Side-chain swaps in a minibinder for an ArnR1-like winged helix-turn-helix protein

The target was an ArnR1-like winged helix-turn-helix domain-containing protein from Bacillaceae.

Target sequence: MSTLVEKKVNNVLNIVNSEGNIKRSHLTSVVKERKDMYFTSIFSLDDLVELVVIKGLLEKNNDILSITEKGKKFVERA

Starting binder sequence: SSKEGKRLKKEMAKAIENGDSKKFEEAAEKYLDVAPSEEAKESKKEKYKKKGALELIEKYVEKLEKMKKEGASEEEIALVIQEIKEMLFFLLN

In silico complex, binder last:
């Protein structure tokens, strides 16, 4: 059973993967439209992206996010 | 070193459960000093990034500590504890 954080990670990775790459600001817009991704003041989307980049599942080049091979494997196994 | 890393992860998780930001910081600093494996160049850059992520998590433990002192509901506190622990384990595993 996946955790709430893992579900959010999978959702973000799938969004980025479907776009190929995505501006960080565009990701915010997509996530805000989703009813199943709630971010409190405790744990923001920026915090999630930072953790996912540290784990090597996304790359961030300036404002552009792209999925890594490790990230693709992560979502394929989820 | 692997056993020490596991012990320190458990200490960080317990500090989160107790809302004890000082104990979390102490365990996190010791965890960062546990030598990673042979990937020295990656570990140097990754260590700095991991340090920043643990400092972020410590900030949330501080917020949790404040929430407990201000009398937040047990339900709200439990949800925050769970989320902070999930962030920690995602980062470290």
């Amino acid at each position: 059973m996946s955790t709430l954080v893992e579900k959010k990670v999978n959702n973000v990775l799938n969004i980025v993967n479907s776009e190929g790459n995505i501006k960080r600001s565009h990701l915010t817009s997509v996530v805000k439209e989703r009813k199943d991704m709630y971010f409190t003041s405790i744990f923001s989307l920026d915090d999630l992206v930072e953790l996912v980049v540290i784990k090597g599942l996304l790359e961030k080049n300036n404002d552009i996010l792209s999925i890594t091979e490790k990230g693709k494997k992560f979502v394929e196994r989820a | 070193s692997s056993k020490e890393g596991k012990r320190l992860k458990k200490e960080m998780a317990k500090a989160i459960e107790n809302g004890d930001s000082k104990k979390f910081e102490e365990a996190a600093e010791k965890y960062l000093d546990v030598a990673p494996s042979e990937e020295a160049k990656e570990s140097k850059k990754e260590k700095y990034k991991k340090k920043g992520a643990l400092e972020l998590i410590e900030k949330y433990v501080e917020k949790l500590e404040k929430m407990k002192k201000e009398g937040a509901s047990e339900e709200e506190i439990a949800l925050v504890i769970q989320e902070i622990k999930e962030m920690l384990f995602f980062l470290l595993n």

Every structure and outcome described here is a computed prediction, and none was measured in a laboratory.

The first round made the swap E86V, which amounted to a predicted setback. In the binder's fourth helix, E86 had rested against target T3 and V5 and formed hydrogen bonds to the backbone of L4 and V5. Valine kept only the contact with V5, while binder E83 lost touch with target F43 and binder F90 with target V5. A carboxylate suits exposed backbone amides near the start of a helix, and a nonpolar side chain probably left them without a good partner. The starting design remained the running best.

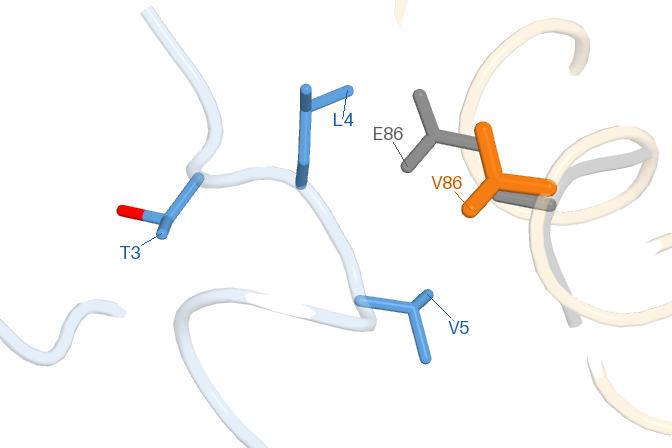
E86V beside target T3, L4 and V5, with the old side chain in gray, the new one in orange and the target's residues in blue. Each close-up shows one of several predicted models, with close polar atoms joined by dashes; the text follows the consensus of the predictions, so the two can differ.

With F90N/L91Q, predicted binding deteriorated sharply against the running best. Both positions lie near the end of the fourth helix, where F90 had nestled among target V5, V9, L51, K55, L57 and F74, and L91 had leaned on target L51. The variant could not be placed on the target with confidence. Polar amides presumably made poor partners for this largely hydrophobic patch, although the two swaps could not be judged separately.

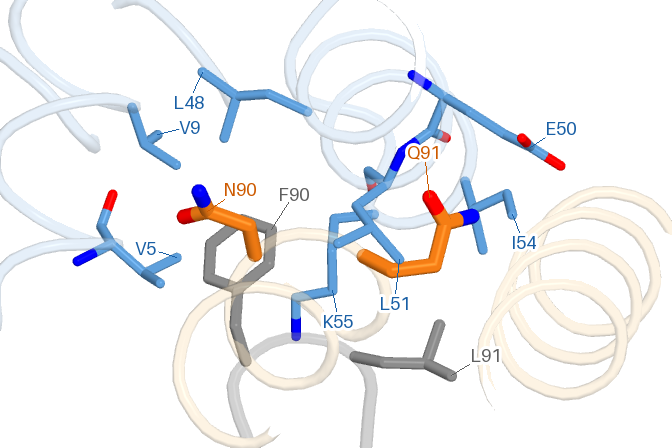
F90N/L91Q, with the variant laid onto the earlier design's pose near target V5, V9, L48, E50, L51, I54 and K55.

The N93S mutant was expected to bind the target about as well as the running best. N93, the binder's C-terminal residue, had only grazed target K55, whereas serine formed hydrogen bonds with that lysine, including through the backbone. Such bonds at a mobile chain end compete with water, which may explain why they added so little. The swap was not kept.

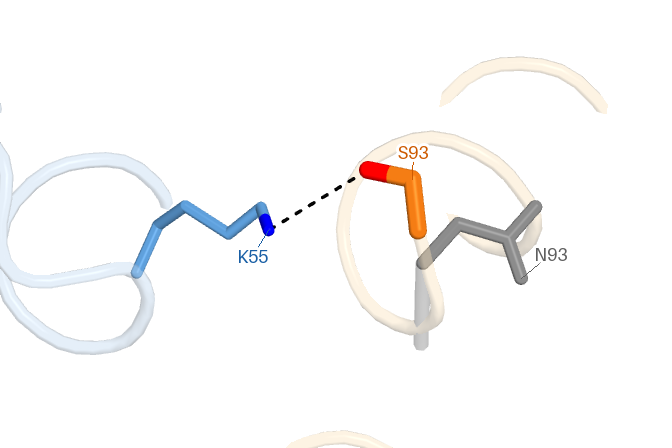
N93S beside target K55.

The next round tried L56N/V80A/E86D, and modelled binding held steady. In the binder's third helix, L56 had lain at the fringe of target D47 and E50, and asparagine made a hydrogen bond to E50. In the fourth helix, alanine at 80 loosened the contact with target I42. Aspartate at 86 stayed against target T3 and V5 but lost the backbone hydrogen bonds. Gains and losses may have cancelled, or retaining a negative charge at 86 may have mattered more than those particular bonds. None of these swaps was carried forward.

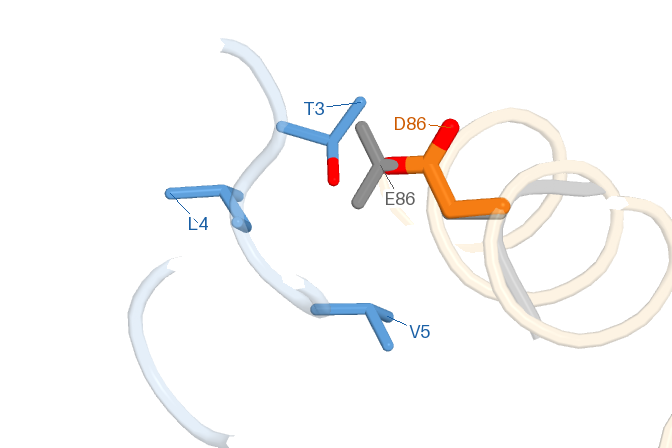
E86D beside target T3, L4 and V5.

The predicted effect of L91N on binding was detrimental. Leucine had sat against target L51, while asparagine only skimmed L51, I54 and K55. Binder F90 also lost its contact with L51, and a new one from binder L56 evidently did not make up for it. This single swap suggested that position 91 needed a nonpolar side chain to cover the target's helical surface, and leucine stayed.

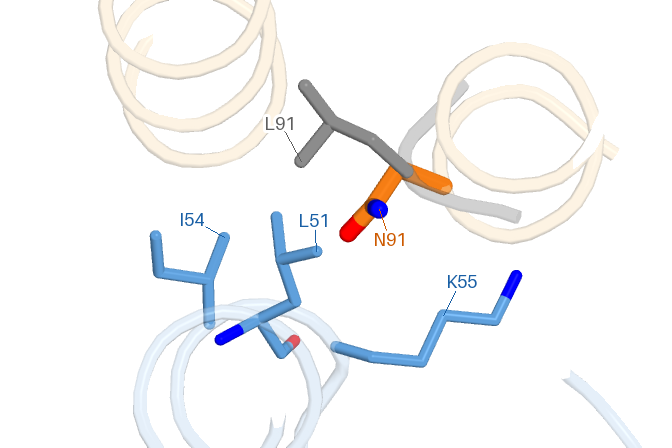
L91N beside target L51, I54 and K55.

L56Y registered as a possible affinity gain in the prediction. Where leucine had hardly reached the target, tyrosine lay across target E50, L51 and I54 and formed a hydrogen bond to the backbone of D47. Binder K59 gained a salt bridge with E50, M87 reached target V5 as F90 lost it, and L91 gained contact with I54. The broad ring appeared to fill an underused space against the target helix and help its neighbors settle. This variant became the running best.

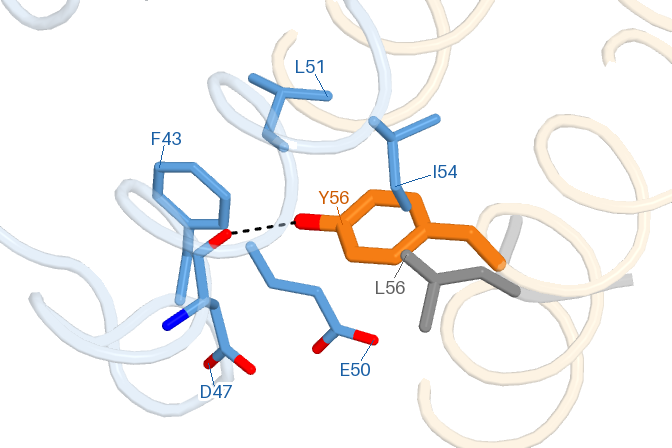
L56Y, with the old binder laid onto the new pose near target F43, D47, E50, L51 and I54.

Taken together, V34T/Y56I/Y60L came out as a predicted setback. Position 34, in a binder loop, had no lasting contact with the target as either residue. Isoleucine at 56 retained only target E50. One helical turn away, Y60 had lain against target I42 and D47 and hydrogen-bonded to D47, whereas leucine merely brushed I42, F43 and D47. The salt bridge from binder K59 disappeared, as did the contacts of binder L91 with target I54 and K55. The aliphatic replacements probably covered too little surface, though neither could be blamed alone, and the variant was dropped.

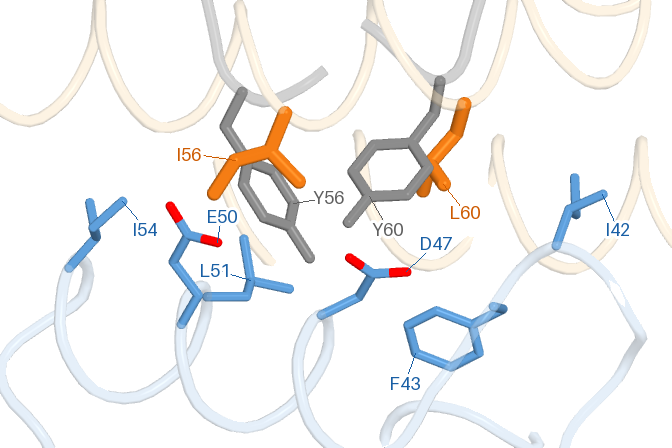
Y56I/Y60L beside target I42, F43, D47, E50, L51 and I54.

Under A28L/Y60L/V80I, modelled binding fell far below that of the running best. Position 28, in the binder's second helix, stayed clear of the target, and isoleucine at 80 touched target I42 as valine had. Leucine at 60 kept I42 but lost D47. Binder Y56 shifted toward the D47 side chain, giving up its bond to that residue's backbone and its hold on target E50 and L51. Losing the ring at 60 may have unsettled the ring at 56, but the larger residues at 28 and 80 could also have disturbed the binder. All were discarded.

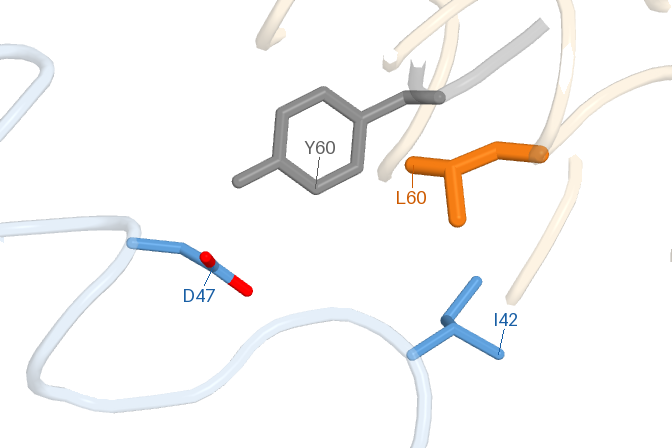
Y60L beside target I42 and D47.

The E83R/F90Y mutant was predicted to bind much less avidly than the running best. E83, in the fourth helix, had formed a salt bridge with target K8, a hydrogen bond to T40 and a contact with F43. F90 had occupied the pocket lined by target V9, L51, K55 and F74. No reliable pose emerged for the variant. Arginine would bring a positive charge near K8, and tyrosine would push a hydroxyl into greasy surroundings, so either swap might have been responsible. Neither was kept.

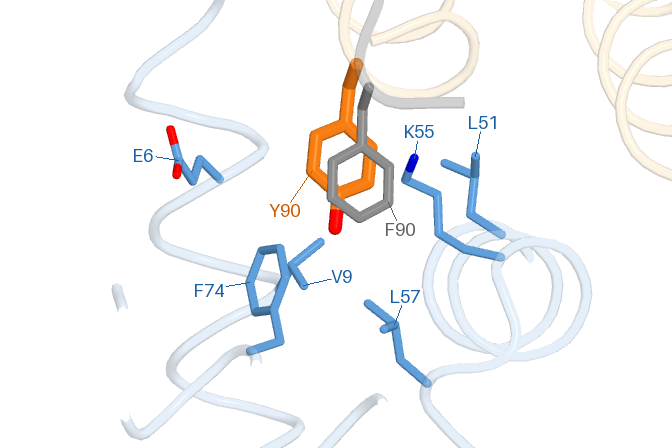
F90Y beside target E6, V9, L51, K55, L57 and F74.

When V80A/E86K was tried, binding dropped steeply in the model. Alanine at 80 still touched target I42. Lysine at 86 remained against target T3 and V5 but lost the hydrogen bonds to the backbone of L4 and V5. Binder M87 also lost V5, while binder N93 gained a backbone hydrogen bond to target K55. Since V80A had already appeared in a neutral combination, the charge reversal was the likelier cause: the start of a helix tends to favor a negative charge and repel a positive one. The running best was unchanged.

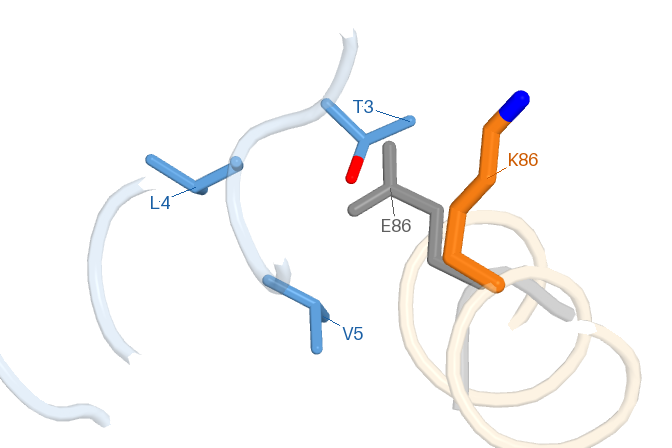
E86K beside target T3, L4 and V5.

The computed effect of F90H/L91V on binding was strongly detrimental. F90 had filled its pocket, and L91 had spread over target L51, I54 and K55, but the variant yielded no trustworthy placement. Histidine is smaller and more polar than phenylalanine, while valine has less reach than leucine and is less comfortable in a helix. Together they probably weakened the main hydrophobic anchor, and the pair was set aside.

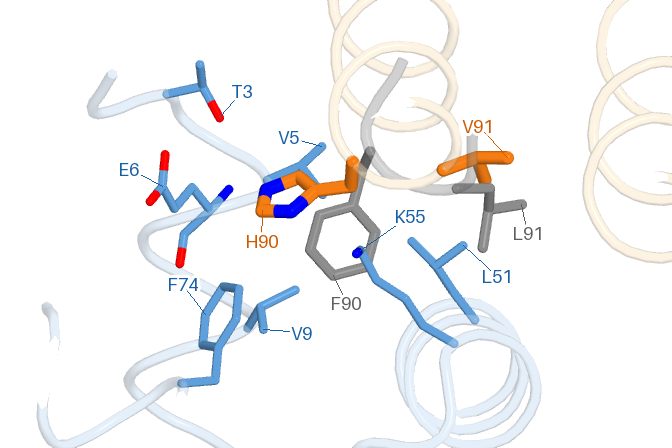
F90H/L91V beside target T3, V5, E6, V9, L51, K55 and F74.

The prediction marked Y60F/E83T as a possible gain in affinity. Phenylalanine at 60 stayed against target D47 but gave up the hydrogen bond and the contact with I42, which binder K63 also lost. Threonine at 83 kept target F43 while surrendering the salt bridge with K8 and the hydrogen bond to T40. The contacts, showing only losses, did not explain the improvement. They did imply that these polar links were dispensable, perhaps because they barely repaid the cost of shedding water. Both swaps entered the running best.

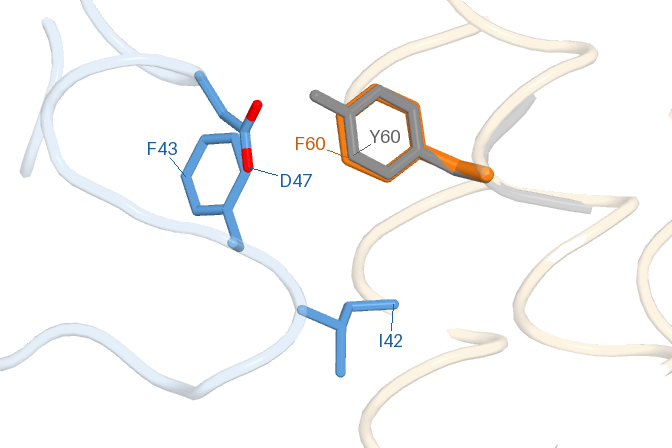
Y60F beside target I42, F43 and D47.

On balance, Y56F/E75K/V80A was a predicted improvement. Phenylalanine at 56 lost the hydrogen bond to the backbone of target D47 but preserved the contacts with E50, L51 and I54, suggesting that the ring had been the useful part of tyrosine. Position 75, in the fourth helix, made no persistent contact with the target before or after. Alanine at 80 still met target I42, and binder K63 regained that residue. No single swap could be credited, and all three were carried forward as the new running best.

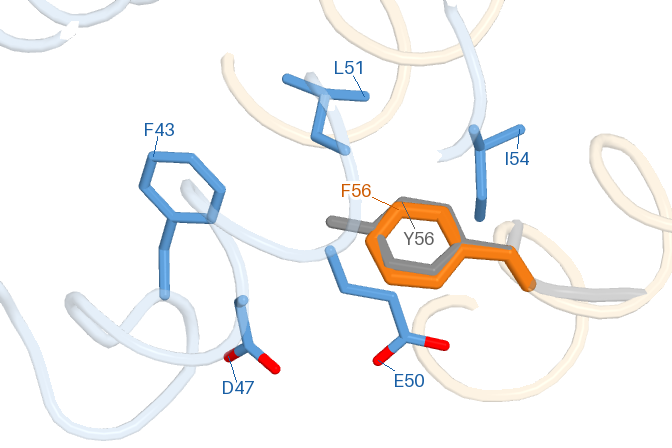
Y56F beside target F43, D47, E50, L51 and I54.

With F90W, predicted binding deteriorated relative to the running best. Tryptophan retained the contacts with target V9, L51, K55 and F74, kept the backbone hydrogen bond to K55, and also reached L57. Binder F60 gained target F43, but binder L91 lost K55. The larger ring may have fitted awkwardly and displaced its neighbor, so that touching more of the target brought no benefit. Phenylalanine stayed.

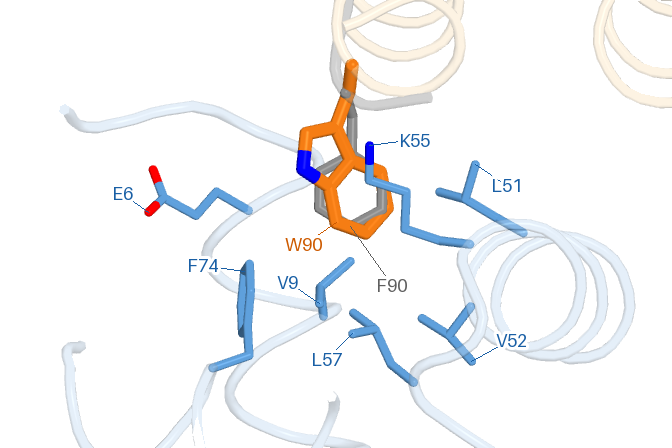
F90W beside target E6, V9, L51, V52, K55, L57 and F74.

The T83P/E86T/L91A mutant was expected to bind far less avidly than the running best. The original residues had tied the fourth helix to target F43, to the stretch from T3 to V5, and to L51, I54 and K55, respectively, and without them the pose was too uncertain to interpret. Proline could distort the helix, threonine removed the negative charge at 86, and alanine stripped away most of the nonpolar surface at 91. Any of these might have contributed, and none was retained.

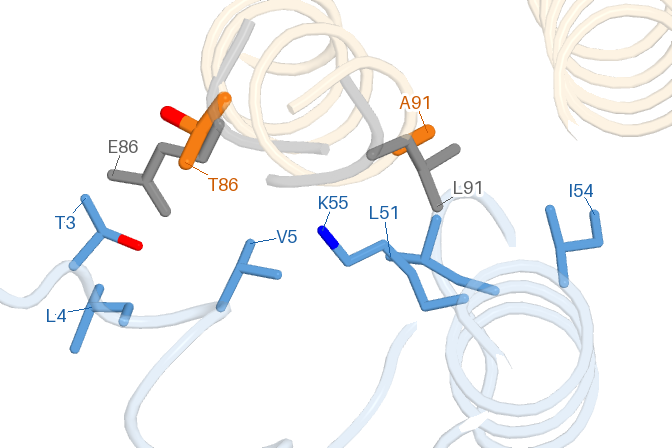
E86T/L91A beside target T3, L4, V5, L51, I54 and K55.

Another round tried I84L/F90L, and modelled binding fell. I84, in the fourth helix, had only glanced off target I42, and leucine there had no stable contact. Leucine at 90 kept target L51, K55 and F74 and the backbone hydrogen bond, but no longer reached V9. Binder M87 lost target V5 as well. An underfilled pocket was a plausible explanation, although a contribution from I84L could not be excluded. The variant was not adopted.

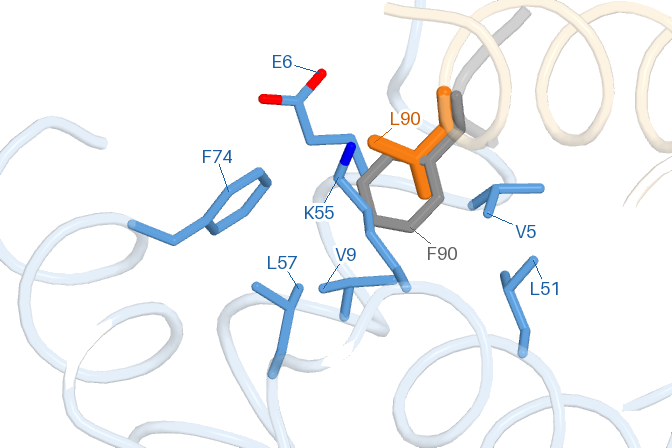
F90L beside target V5, E6, V9, L51, K55, L57 and F74.

The effect of F90D on predicted binding was severely detrimental. Aspartate formed a salt bridge with target K55 but abandoned the pocket contacts with V9, L51 and F74. Binder L91 lost target I54 and K55, while binder F60 picked up F43. An ion pair at the rim was apparently a poor exchange for a buried aromatic ring, and the running best stood.

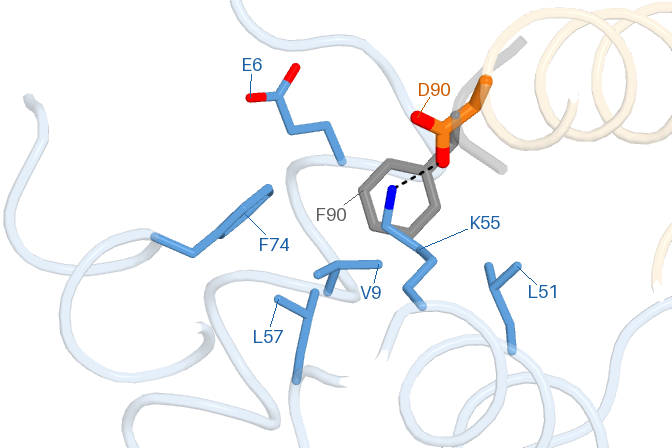
F90D beside target E6, V9, L51, K55, L57 and F74.

A53Y/E86L/L91F pointed to a possible large loss of affinity in the model. In the third helix, tyrosine at 53 lay against target L51 and I54, where alanine had scarcely touched I54. Leucine at 86 kept target T3 and V5 but could not hydrogen-bond to the backbone. Phenylalanine at 91 contacted K55, including through a backbone hydrogen bond, yet lost L51 and I54. Binder M87 lost target V5 and L51, and binder F90 gained E6. The new rings may have crowded the interface, compounding the loss of the carboxylate at 86. These swaps were left behind.

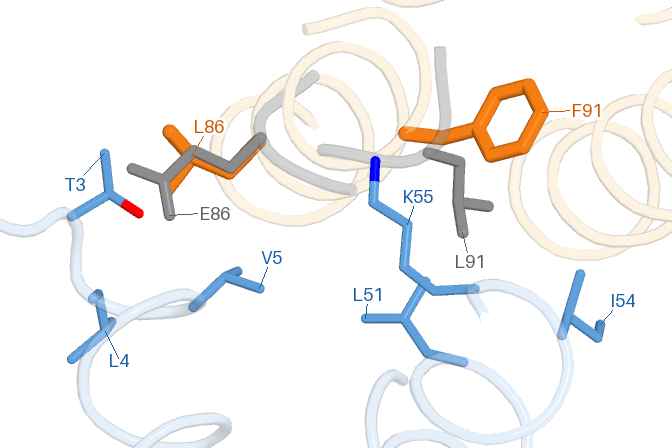
E86L/L91F beside target T3, L4, V5, L51, I54 and K55.

L79A amounted to a neutral change in the prediction. This fourth-helix leucine had made only a marginal contact with target T40, which alanine did not sustain, and binder F90 gained a contact with target E6. Position 79 seemed too peripheral to matter much, and the swap was not kept.

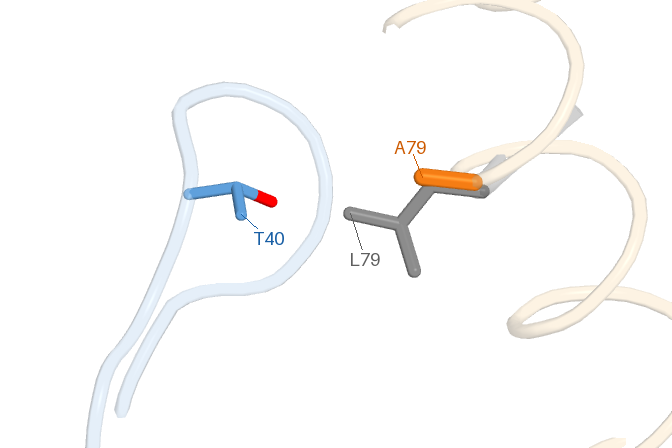
L79A beside target T40.

The best design overall was the one reached with Y56F/E75K/V80A, differing from the start by L56F/Y60F/E75K/V80A/E83T. It was predicted to bind far better than the starting design, and its interface was modelled with confidence.

Final binder sequence: SSKEGKRLKKEMAKAIENGDSKKFEEAAEKYLDVAPSEEAKESKKEKYKKKGALEFIEKFVEKLEKMKKEGASEKEIALAIQTIKEMLFFLLN

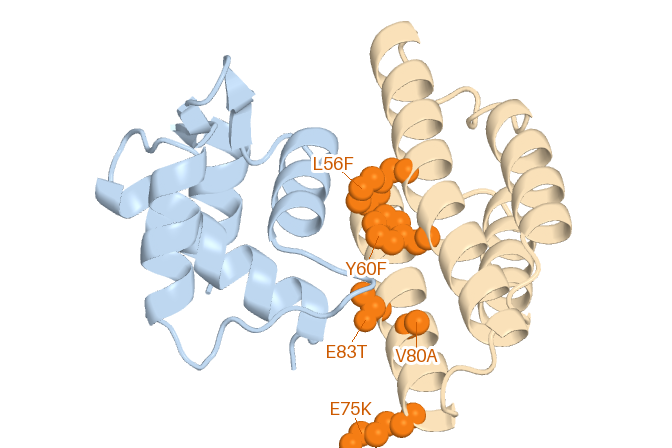
The whole final complex, with the target in pale blue, the binder in pale orange and the side chains that differ from the start as orange spheres.

For this target, the predictions favored a mostly hydrophobic face on the binder's third and fourth helices. Phenylalanine was preferred at 90, in the pocket formed by target V9, L51, K55 and F74, and every variant with another residue there fared worse. Beside it, L91 covered target L51, I54 and K55, and the unvaried M87 spanned target V5, F43 and L51. An aromatic ring was favored at 56, against target E50, L51 and I54, and probably at 60, against I42 and D47, with neither needing a hydroxyl. The favored polar feature was an acid at 86 facing the backbone of target L4 and V5: glutamate was retained, and aspartate was tolerated in one combination.

At the edges, binder K59 paired with target E50, K63, M67 and a small residue at 80 met target I42, and threonine at 83 sufficed against F43. The predictions argued against polar, smaller or bulkier residues at 90, a polar residue at 91, and nonpolar or positive residues at 86, and variants that replaced the ring at 60 with leucine also fared poorly. Added hydrogen bonds and salt bridges at the rim brought little predicted benefit alone and did not make up for lost hydrophobic fit.